Engineer: The target is a DUF5678 domain-containing protein from Methanosarcinales, and the binder is a designed miniprotein.
Target sequence: MRDKDHEWIIEHEQELETKYSGKYVAVVDGTIVAVERTSLEADKKGREKTKKLPLVTYVPKSGEELVLI
Starting binder, the first template: QLINEIKDPSEKRFLKDQLYIFALRAKKAGGGGFTFRVSKELAKKLLPVLEELIEEEEDEELKDYFKIFKAIFKKIQ

Modelled complex:
């Protein structure tokens, strides 16, 4: 849906896991605009800051379930 | 938890976006092996949304990934 921000998240996965483990990160136009403890807070602050709908992703912690495909 | 009924539009949008991220990562990996981490709590919330996406999605490759995710997340439950 928001292909460029999806691609940004995929390309920066290692950075996100290093810096924001266990947090929700809101991304708008390839920029992190909010980092919060819930998806709703990240969405709200991202919208307030940018007036756009952010792409919010959860950054998993080490030790959470590992899924292999 | 009301797993079968996600009423908050912002939460549902977040959950759908997560599934698209997972599917796009899997598609990009192309069968060369793909891993991701998901908490048990998140997996439980994603499951009812996966059922919606499988019905809604027109892209067969993405739909197939959603079906795979559904089977996996059922095991985590």
């Amino acid at each position: 849906m928001r292909d460029k921000d999806h691609e940004w998240i995929i390309e920066h996965e290692q950075e996100l896991e290093t810096k924001y483990s266990g947090k929700y990160v809101a991304v708008v136009d390839g920029t992190i605009v909010a980092v919060e403890r819930t998806s709703l807070e990240a969405d709200k602050k991202g919208r307030e800051k940018t007036k756009k709908l952010p792409l919010v992703t959860y950054v998993p912690k080490s030790g959470e379930e590992l899924v292999l495909i | 938890q009301l797993i079968n009924e996600i009423k908050d539009p912002s939460e549902k949008r977040f959950l759908k976006d997560q599934l698209y991220i997972f599917a796009l990562r899997a598609k990009k990996a192309g069968g060369g092996g793909f891993t991701f981490r998901v908490s048990k709590e998140l997996a439980k919330k994603l499951l009812p949304v996966l059922e919606e996406l499988i019905e809604e999605e027109e892209d067969e490759e993405l739909k197939d990934y959603f079906k795979i995710f559904k089977a996996i997340f059922k095991k985590i439950q």
Structures and outcomes here are all computed: each change is judged by how a structure prediction model rates the resulting interface, not by measurement. The first variant is R25L/L42E. Does it favour or disfavour binding to the target?

Analyst: In the template, R25 on the binder's first helix lies against target I10 and forms a salt bridge with target E13. L42, on the second helix, only grazes target Y58. The pair is predicted to disfavour binding, by a large margin, so the template stays. The model finds no trustworthy placement for this variant, so there are no new contacts to read. Leucine can't pair with E13, and glutamate puts a charge beside an aromatic ring; either could contribute, and the pair doesn't separate them.

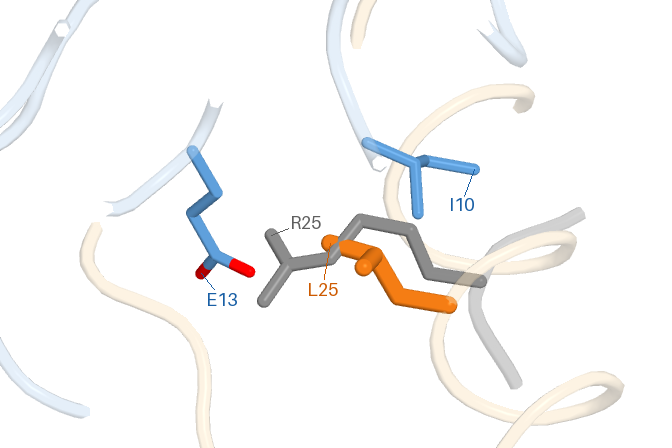
Close-up of R25L, with the old side chain gray, the new one orange and target residues I10 and E13 blue. Each close-up shows one of several predicted models, with close polar atoms joined by dashes; the discussion ignores those that don't recur across predictions.

Engineer: Next is D17F/R25I, both on the first helix. Does this damage the interface between binder and target?

Analyst: D17 makes a salt bridge with target R2 and touches target L55, while R25 has the I10 and E13 contacts already described. Yes, binding likely suffers, and badly; the template is unchanged. Again the model can't settle on a pose. Both replacements remove a charge that had an opposite charge facing it on the target, which probably hurts, but the shares can't be divided.

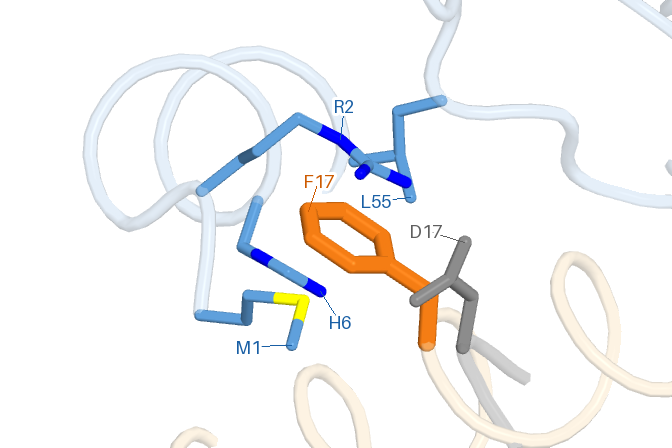
Close-up of D17F laid onto the earlier design's pose, with target residues M1, R2, H6 and L55.

Engineer: Now F36Y/F69R. Is binding gained or reduced?

Analyst: F36 sits mid-strand, its backbone hydrogen-bonded to the backbone of target V67 and its ring against V67's side chain. F69, on the third helix, rests on target I69. Binding is predicted to be reduced, so the template stands. The binder shifts on the target. Y36 now touches L66, V67 and L68 without the backbone bond, R69 hardly meets I69, and D17 loses its salt bridge with R2. A charged arginine in place of a greasy ring beside I69 is a plausible cost, though F36Y may share the blame.

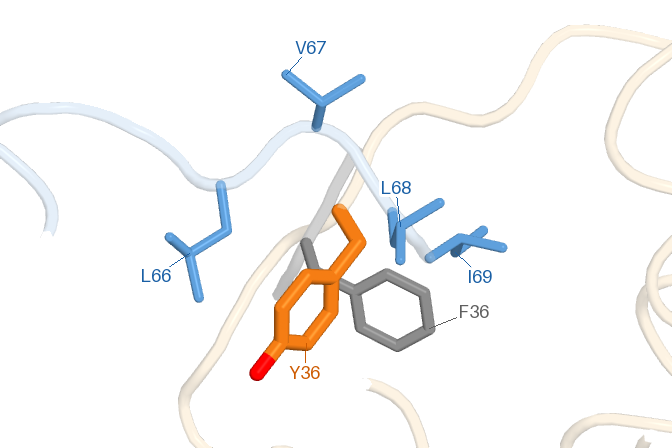
Close-up of F36Y, the old binder laid onto the new pose, with target residues L66, V67, L68 and I69.

Engineer: Take F34V/T35E, two neighbours on the binder's strand. Would that be a gain or a loss for binding?

Analyst: F34 pairs through its backbone with target I69 and also covers that residue's side chain; T35 touches target L66 and L68. The prediction is a gain, so V34 and E35 are carried into the template. Yet the listed contacts are the same as before: V34 keeps both links to I69, and E35 still lies against L66 and L68. They don't explain the improvement, nor which replacement brings it.

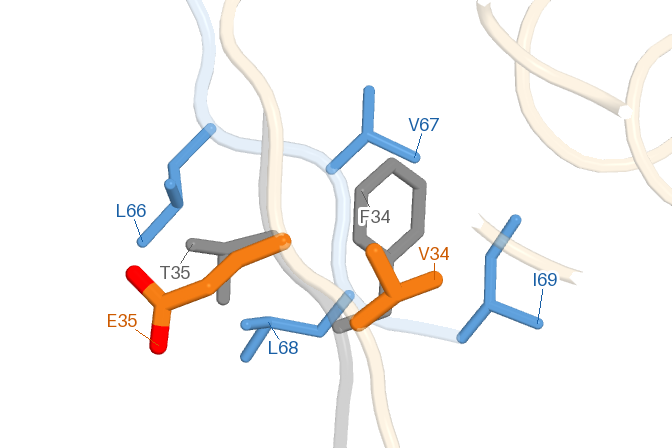
Close-up of F34V and T35E, with target residues L66, V67, L68 and I69.

Engineer: On that new template, what does S10V do to affinity for the target?

Analyst: S10, on the first helix, hydrogen-bonds to target D43. The replacement is predicted to leave affinity about unchanged, and the template is kept. V10 gives up the hydrogen bond but lies against target L40 and D43, while V34 loses its side-chain contact with I69. Greasy contact with L40 may roughly repay the lost polar one.

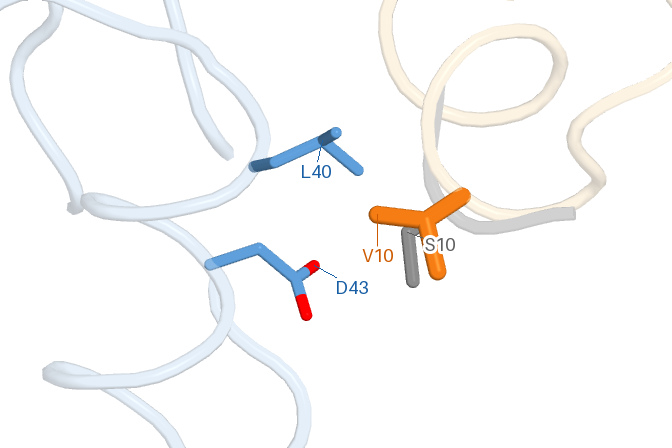
Close-up of S10V, with target residues L40 and D43.

Engineer: Suppose S10V is joined by L42R. Does that make this a weaker binder of the target?

Analyst: S10 has its bond to D43, and in this template L42 lies firmly against target Y58. Yes, a weaker binder is predicted, and the template holds. V10 again meets L40 and D43. R42 hydrogen-bonds to target Y24 but leaves Y58, and I72 and I76 lose contacts with target V67 and E65. Since S10V alone is about level, suspicion falls on L42R, though this variant can't rule out a joint effect.

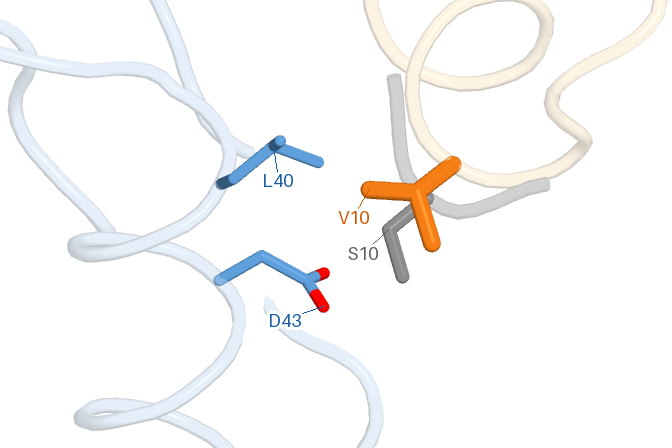
Close-up of S10V in the S10V/L42R variant, with target residues L40 and D43.

Engineer: A26L/F36L comes next. Does it favour or disfavour binding?

Analyst: A26, on the first helix, has no steady contact with the target. F36 pairs with the V67 backbone and covers the side chains of V67 and I69. The prediction is neither: binding is about the same, and the template stays. L26 reaches I69, while L36 keeps the backbone pairing and I69 but drops the side-chain contact with V67. The added leucine may offset the smaller side chain at 36, but the pair can't prove it.

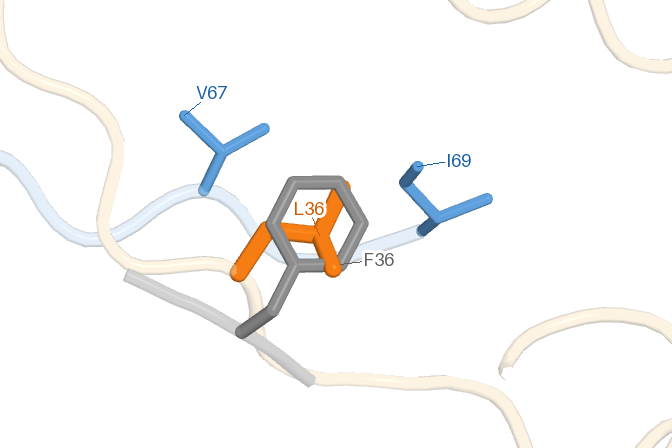
Close-up of F36L, with target residues V67 and I69.

Engineer: And F36L/V38M, without the change at 26? Does it damage the interface?

Analyst: F36 is as just described, and V38 pairs through its backbone with target E65. Yes, binding likely suffers, so the template is retained. Both backbone pairings survive. M38 gains contact with V67, but L36 touches only I69 with its side chain, and I72 and I76 lose V67 and E65. Less greasy cover over V67 from positions 36 and 72 may matter; which replacement is responsible remains open.

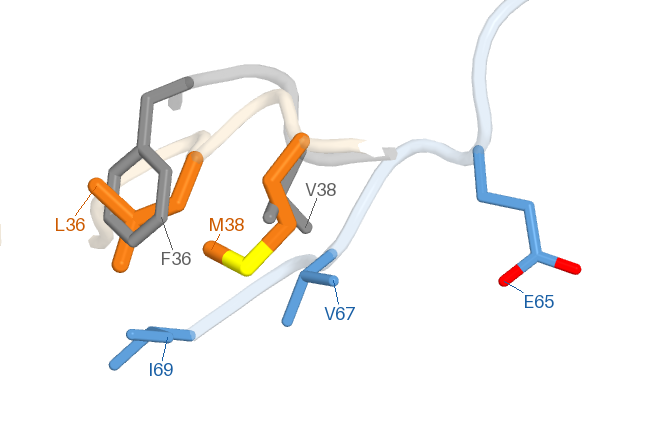
Close-up of F36L and V38M, with target residues E65, V67 and I69.

Engineer: Now D17F/Q18M. Is binding gained or reduced?

Analyst: D17 bridges to R2 and touches L55. Q18 uses its side chain to hydrogen-bond both to target T57 and to the backbone of target Y58. Binding is predicted to be greatly reduced, and the template is unchanged. No dependable pose emerges. Phenylalanine can't bridge to R2, and methionine is a poor substitute for glutamine's hydrogen bonds. D17F has now been in two large predicted losses, each time with a partner, so it is suspect but not isolated.

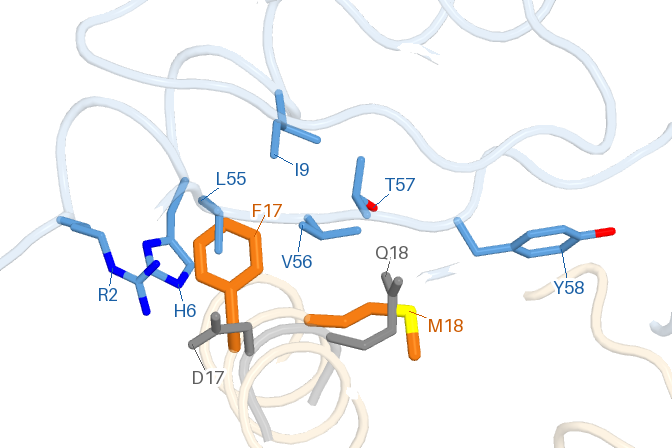
Close-up of D17F and Q18M laid onto the earlier design's pose, with target residues R2, H6, I9, L55, V56, T57 and Y58.

Engineer: Would L42R by itself be a gain or a loss for binding?

Analyst: L42 is the greasy neighbour of target Y58. Alone, its replacement is predicted to be a loss, so L42 remains in the template. R42 hydrogen-bonds to Y24 and still touches Y58, and R37 even picks up a salt bridge with target E17. V34 and I76, however, lose their contacts with I69 and E65. The new polar contacts evidently don't compensate in the model, perhaps because a charged side chain suits this spot less than a greasy one.

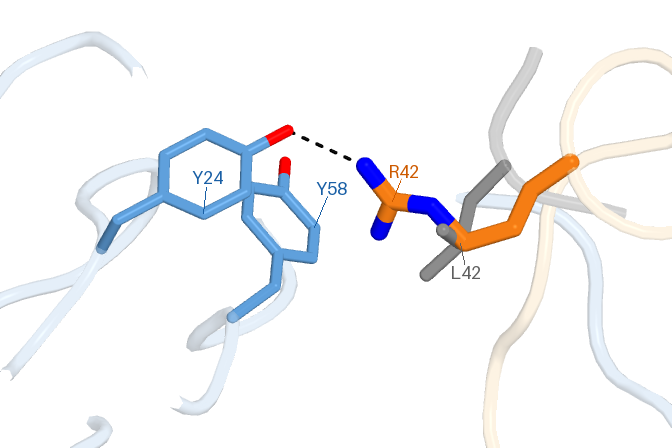
Close-up of L42R, with target residues Y24 and Y58.

Engineer: What does V38K do to affinity for the target?

Analyst: V38 contributes its backbone pairing with E65. The replacement is predicted to lower affinity sharply, and the template stands. The binder moves, K38 has no steady contact with the target, V34 loses its pairing with I69, and F14 comes away from T57 and Y58. Lysine's charge might have been expected to suit E65, but no such contact forms. A long charged side chain in place of compact, greasy valine probably upsets the strand's placement.

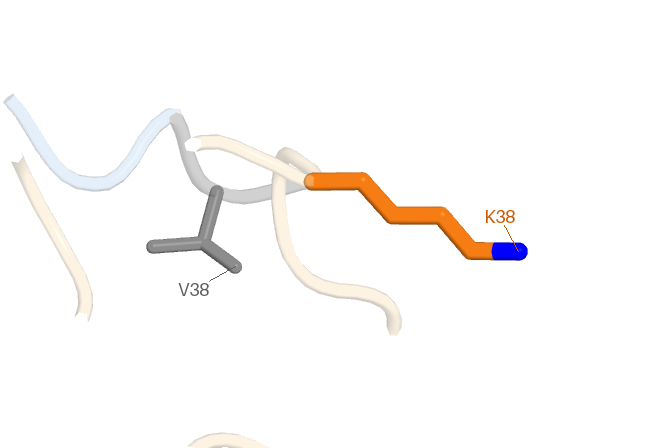
Close-up of V38K, the old binder laid onto the new pose, with no target residue close enough to be drawn.

Engineer: Consider V34P/R37K. Does this make it a weaker binder of the target?

Analyst: V34 pairs with the I69 backbone and touches its side chain; R37, further along the strand, lies over target P60, S62 and L66. Yes, a weaker binder is predicted, and the template is kept. P34 still touches I69 but the backbone pairing is gone, while K37 keeps P60 and L66 and loses S62. Proline generally suits a paired strand poorly, which may be the larger problem, but R37K isn't cleared.

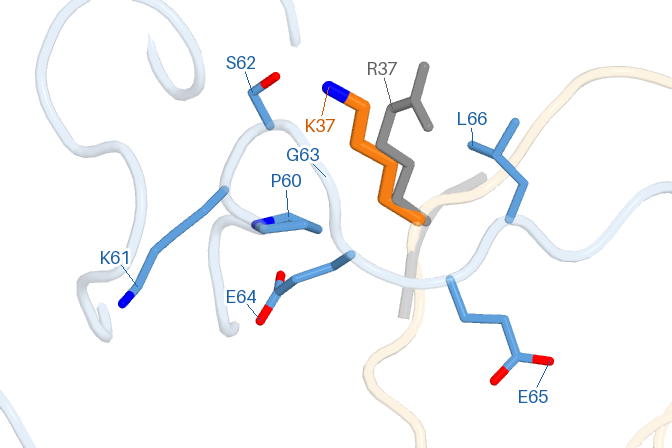
Close-up of R37K, with target residues P60, K61, S62, G63, E64, E65 and L66.

Engineer: Y20E, on the first helix: does it favour or disfavour binding?

Analyst: Y20 merely brushes target H6. The prediction is that it does neither; binding stays about level, and the template is kept. E20 hydrogen-bonds to H6, while V34 and E35 lose side-chain contacts with I69 and L68. The small gain and small losses may cancel, which would fit a residue that had little contact to begin with.

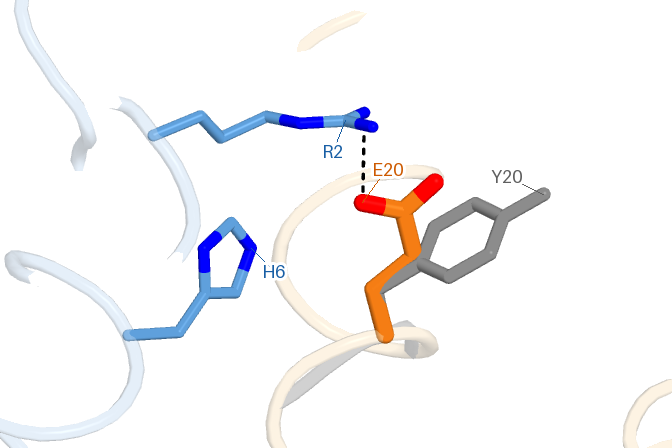
Close-up of Y20E, with target residues R2 and H6.

Engineer: Does R37D damage the interface?

Analyst: R37 lies across P60, S62 and L66. Yes, binding likely suffers, and heavily, so R37 stays in the template. The binder shifts, D37 just skims E65, L66 and L68, and D17 loses its bridge to R2. A negative side chain close to E65, with E64 next door, probably meets repulsion where arginine's positive charge is welcome.

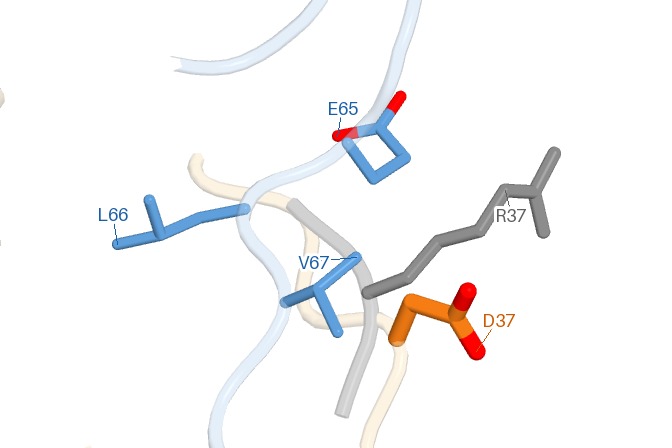
Close-up of R37D, the old binder laid onto the new pose, with target residues E65, L66 and V67.

Engineer: With F14M, is binding gained or reduced?

Analyst: F14, on the first helix, fits among target Y24, S39, V56, T57 and Y58. Binding is predicted to be greatly reduced, and the template is unchanged. M14 touches S39, L40, D43 and V56 but no longer reaches Y24, T57 or Y58. Methionine is greasy too, so the likely loss is what the aromatic ring offered, notably its contact with Y24.

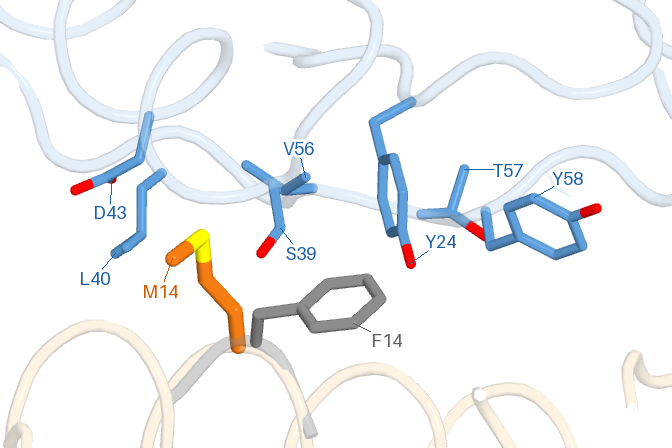
Close-up of F14M, with target residues Y24, S39, L40, D43, V56, T57 and Y58.

Engineer: Would R13K/Y20F be a gain or a loss for binding?

Analyst: R13 forms a salt bridge with D43, despite having the like charge of target R47 nearby, and Y20 brushes H6. The prediction is a loss, so the template stays. K13 keeps the positive charge but turns to L53 and the backbone of P54, abandoning D43; F20 still only brushes H6. D17 also loses R2. The missing D43 bridge is the likeliest cause, though Y20F comes along with it.

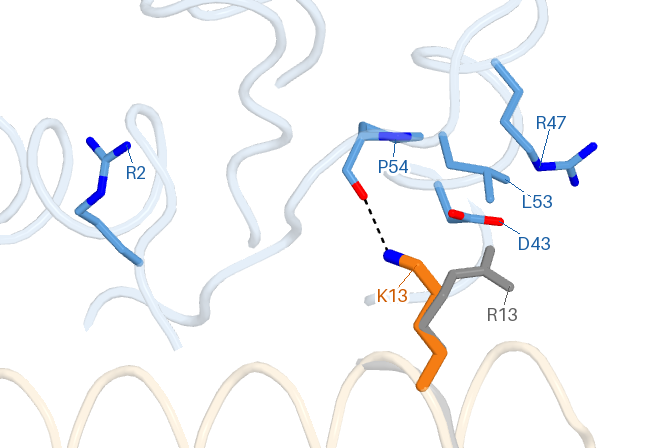
Close-up of R13K, with target residues R2, D43, R47, L53 and P54.

Engineer: What does G33R, in the loop before the strand, do to affinity?

Analyst: G33 barely reaches I69. The replacement is predicted to raise affinity, and R33 joins the template. R33 itself touches I69 no more than glycine did. Elsewhere I21 gains L55, but F14 loses Y58, and V34 and F36 lose side-chain contact with I69. The contacts don't account for the improvement.

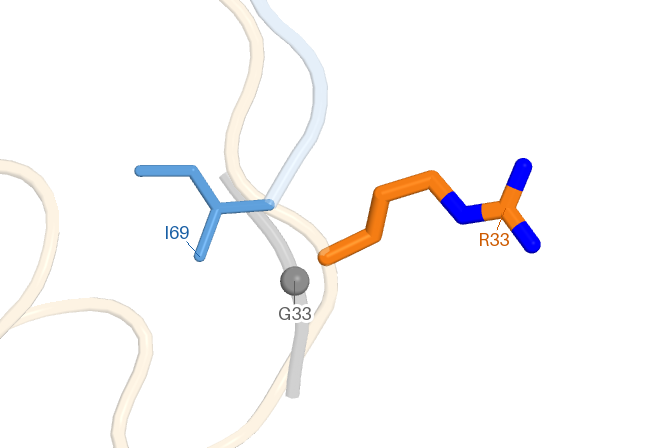
Close-up of G33R, with target residue I69.

Engineer: On this updated template, does V34F make a weaker binder?

Analyst: V34 now meets I69 through backbone pairing alone. Yes, a much weaker binder is predicted, and V34 stays. F34 keeps the pairing and adds side-chain contact with I69, and F14 regains Y58, but I21 loses L55 and L24 loses I10. More contact at 34 doesn't help here; the ring's bulk may disturb the fit elsewhere.

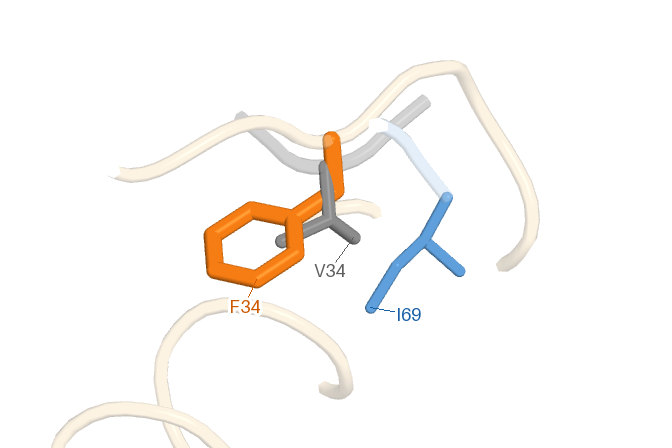
Close-up of V34F, with target residue I69.

Engineer: And L42Y: does it favour or disfavour binding?

Analyst: L42 lies against Y58. The replacement is predicted to disfavour binding strongly, so the template keeps leucine. Y42 has no steady contact with the target. Q18 and Y20 gain contacts, but I21 leaves L55 and R37 loses S62. Tyrosine is bulkier and more polar than leucine, and probably doesn't fit the same space.

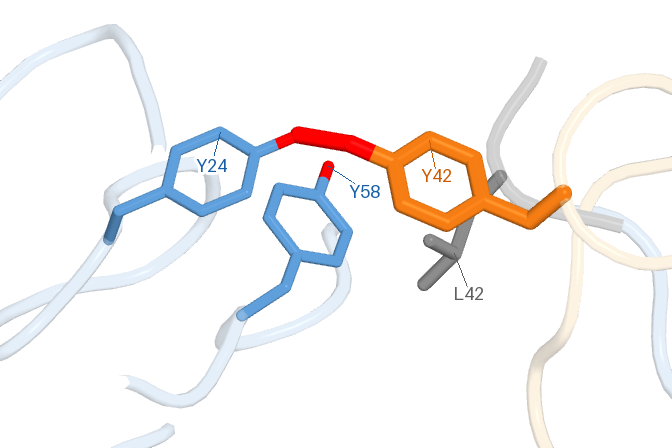
Close-up of L42Y, with target residues Y24 and Y58.

Engineer: That is the last variant. Which design comes out best, and what does this target want from a binder?

Analyst: The best is the current template, the starting binder with G33R, F34V and T35E. It is predicted to be far better than the start.
Final binder sequence: QLINEIKDPSEKRFLKDQLYIFALRAKKAGGGRVEFRVSKELAKKLLPVLEELIEEEEDEELKDYFKIFKAIFKKIQ

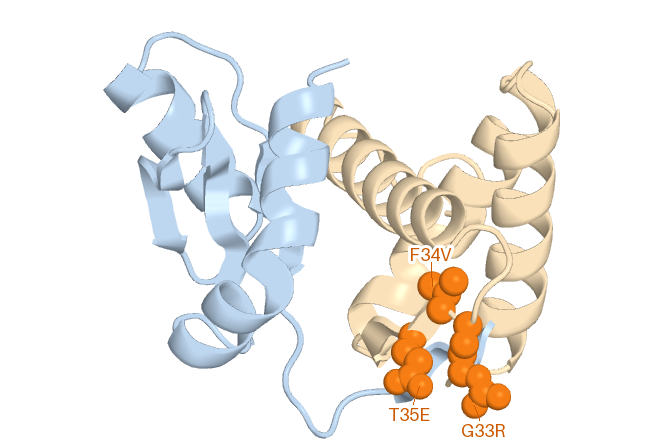
The whole final complex, target pale blue and binder pale orange, with the side chains that differ from the start as orange spheres.

Engineer: Which positions carry the interface, and what should a designer avoid?

Analyst: The predictions favor a strand that pairs with the target's edge at E65, V67 and I69, through the backbones of binder residues 38, 36 and 34 respectively. Position 34 prefers valine to phenylalanine, and proline there is suspect. Position 36 seems to want a greasy side chain over V67, though leucine and tyrosine were tried only in company. Position 38 should avoid lysine, and methionine is doubtful. At 37, a positive side chain suits the acidic stretch at E64 and E65; aspartate is strongly disfavoured, and lysine is untested alone.

On the first helix, position 14 favours phenylalanine's ring among Y24, V56 and T57 over methionine. Keeping R13 opposite D43, D17 opposite R2 and R25 opposite E13 looks wise, as does keeping Q18's hydrogen bonds to T57 and the Y58 backbone, but changes at these four came only in pairs. Positions 10 and 20 are more forgiving: S10V and Y20E each leave the prediction about level.

On the second helix, position 42 wants leucine against Y58, not arginine or tyrosine. On the third, greasy residues at 69 and 72 cover I69 and V67, and arginine at 69 is suspect. Arginine at 33 is favoured, as is valine with glutamate at 34 and 35, for reasons the contacts don't show. A new contact alone is no guarantee: L42R and V34F both gain one, and both are predicted to bind worse.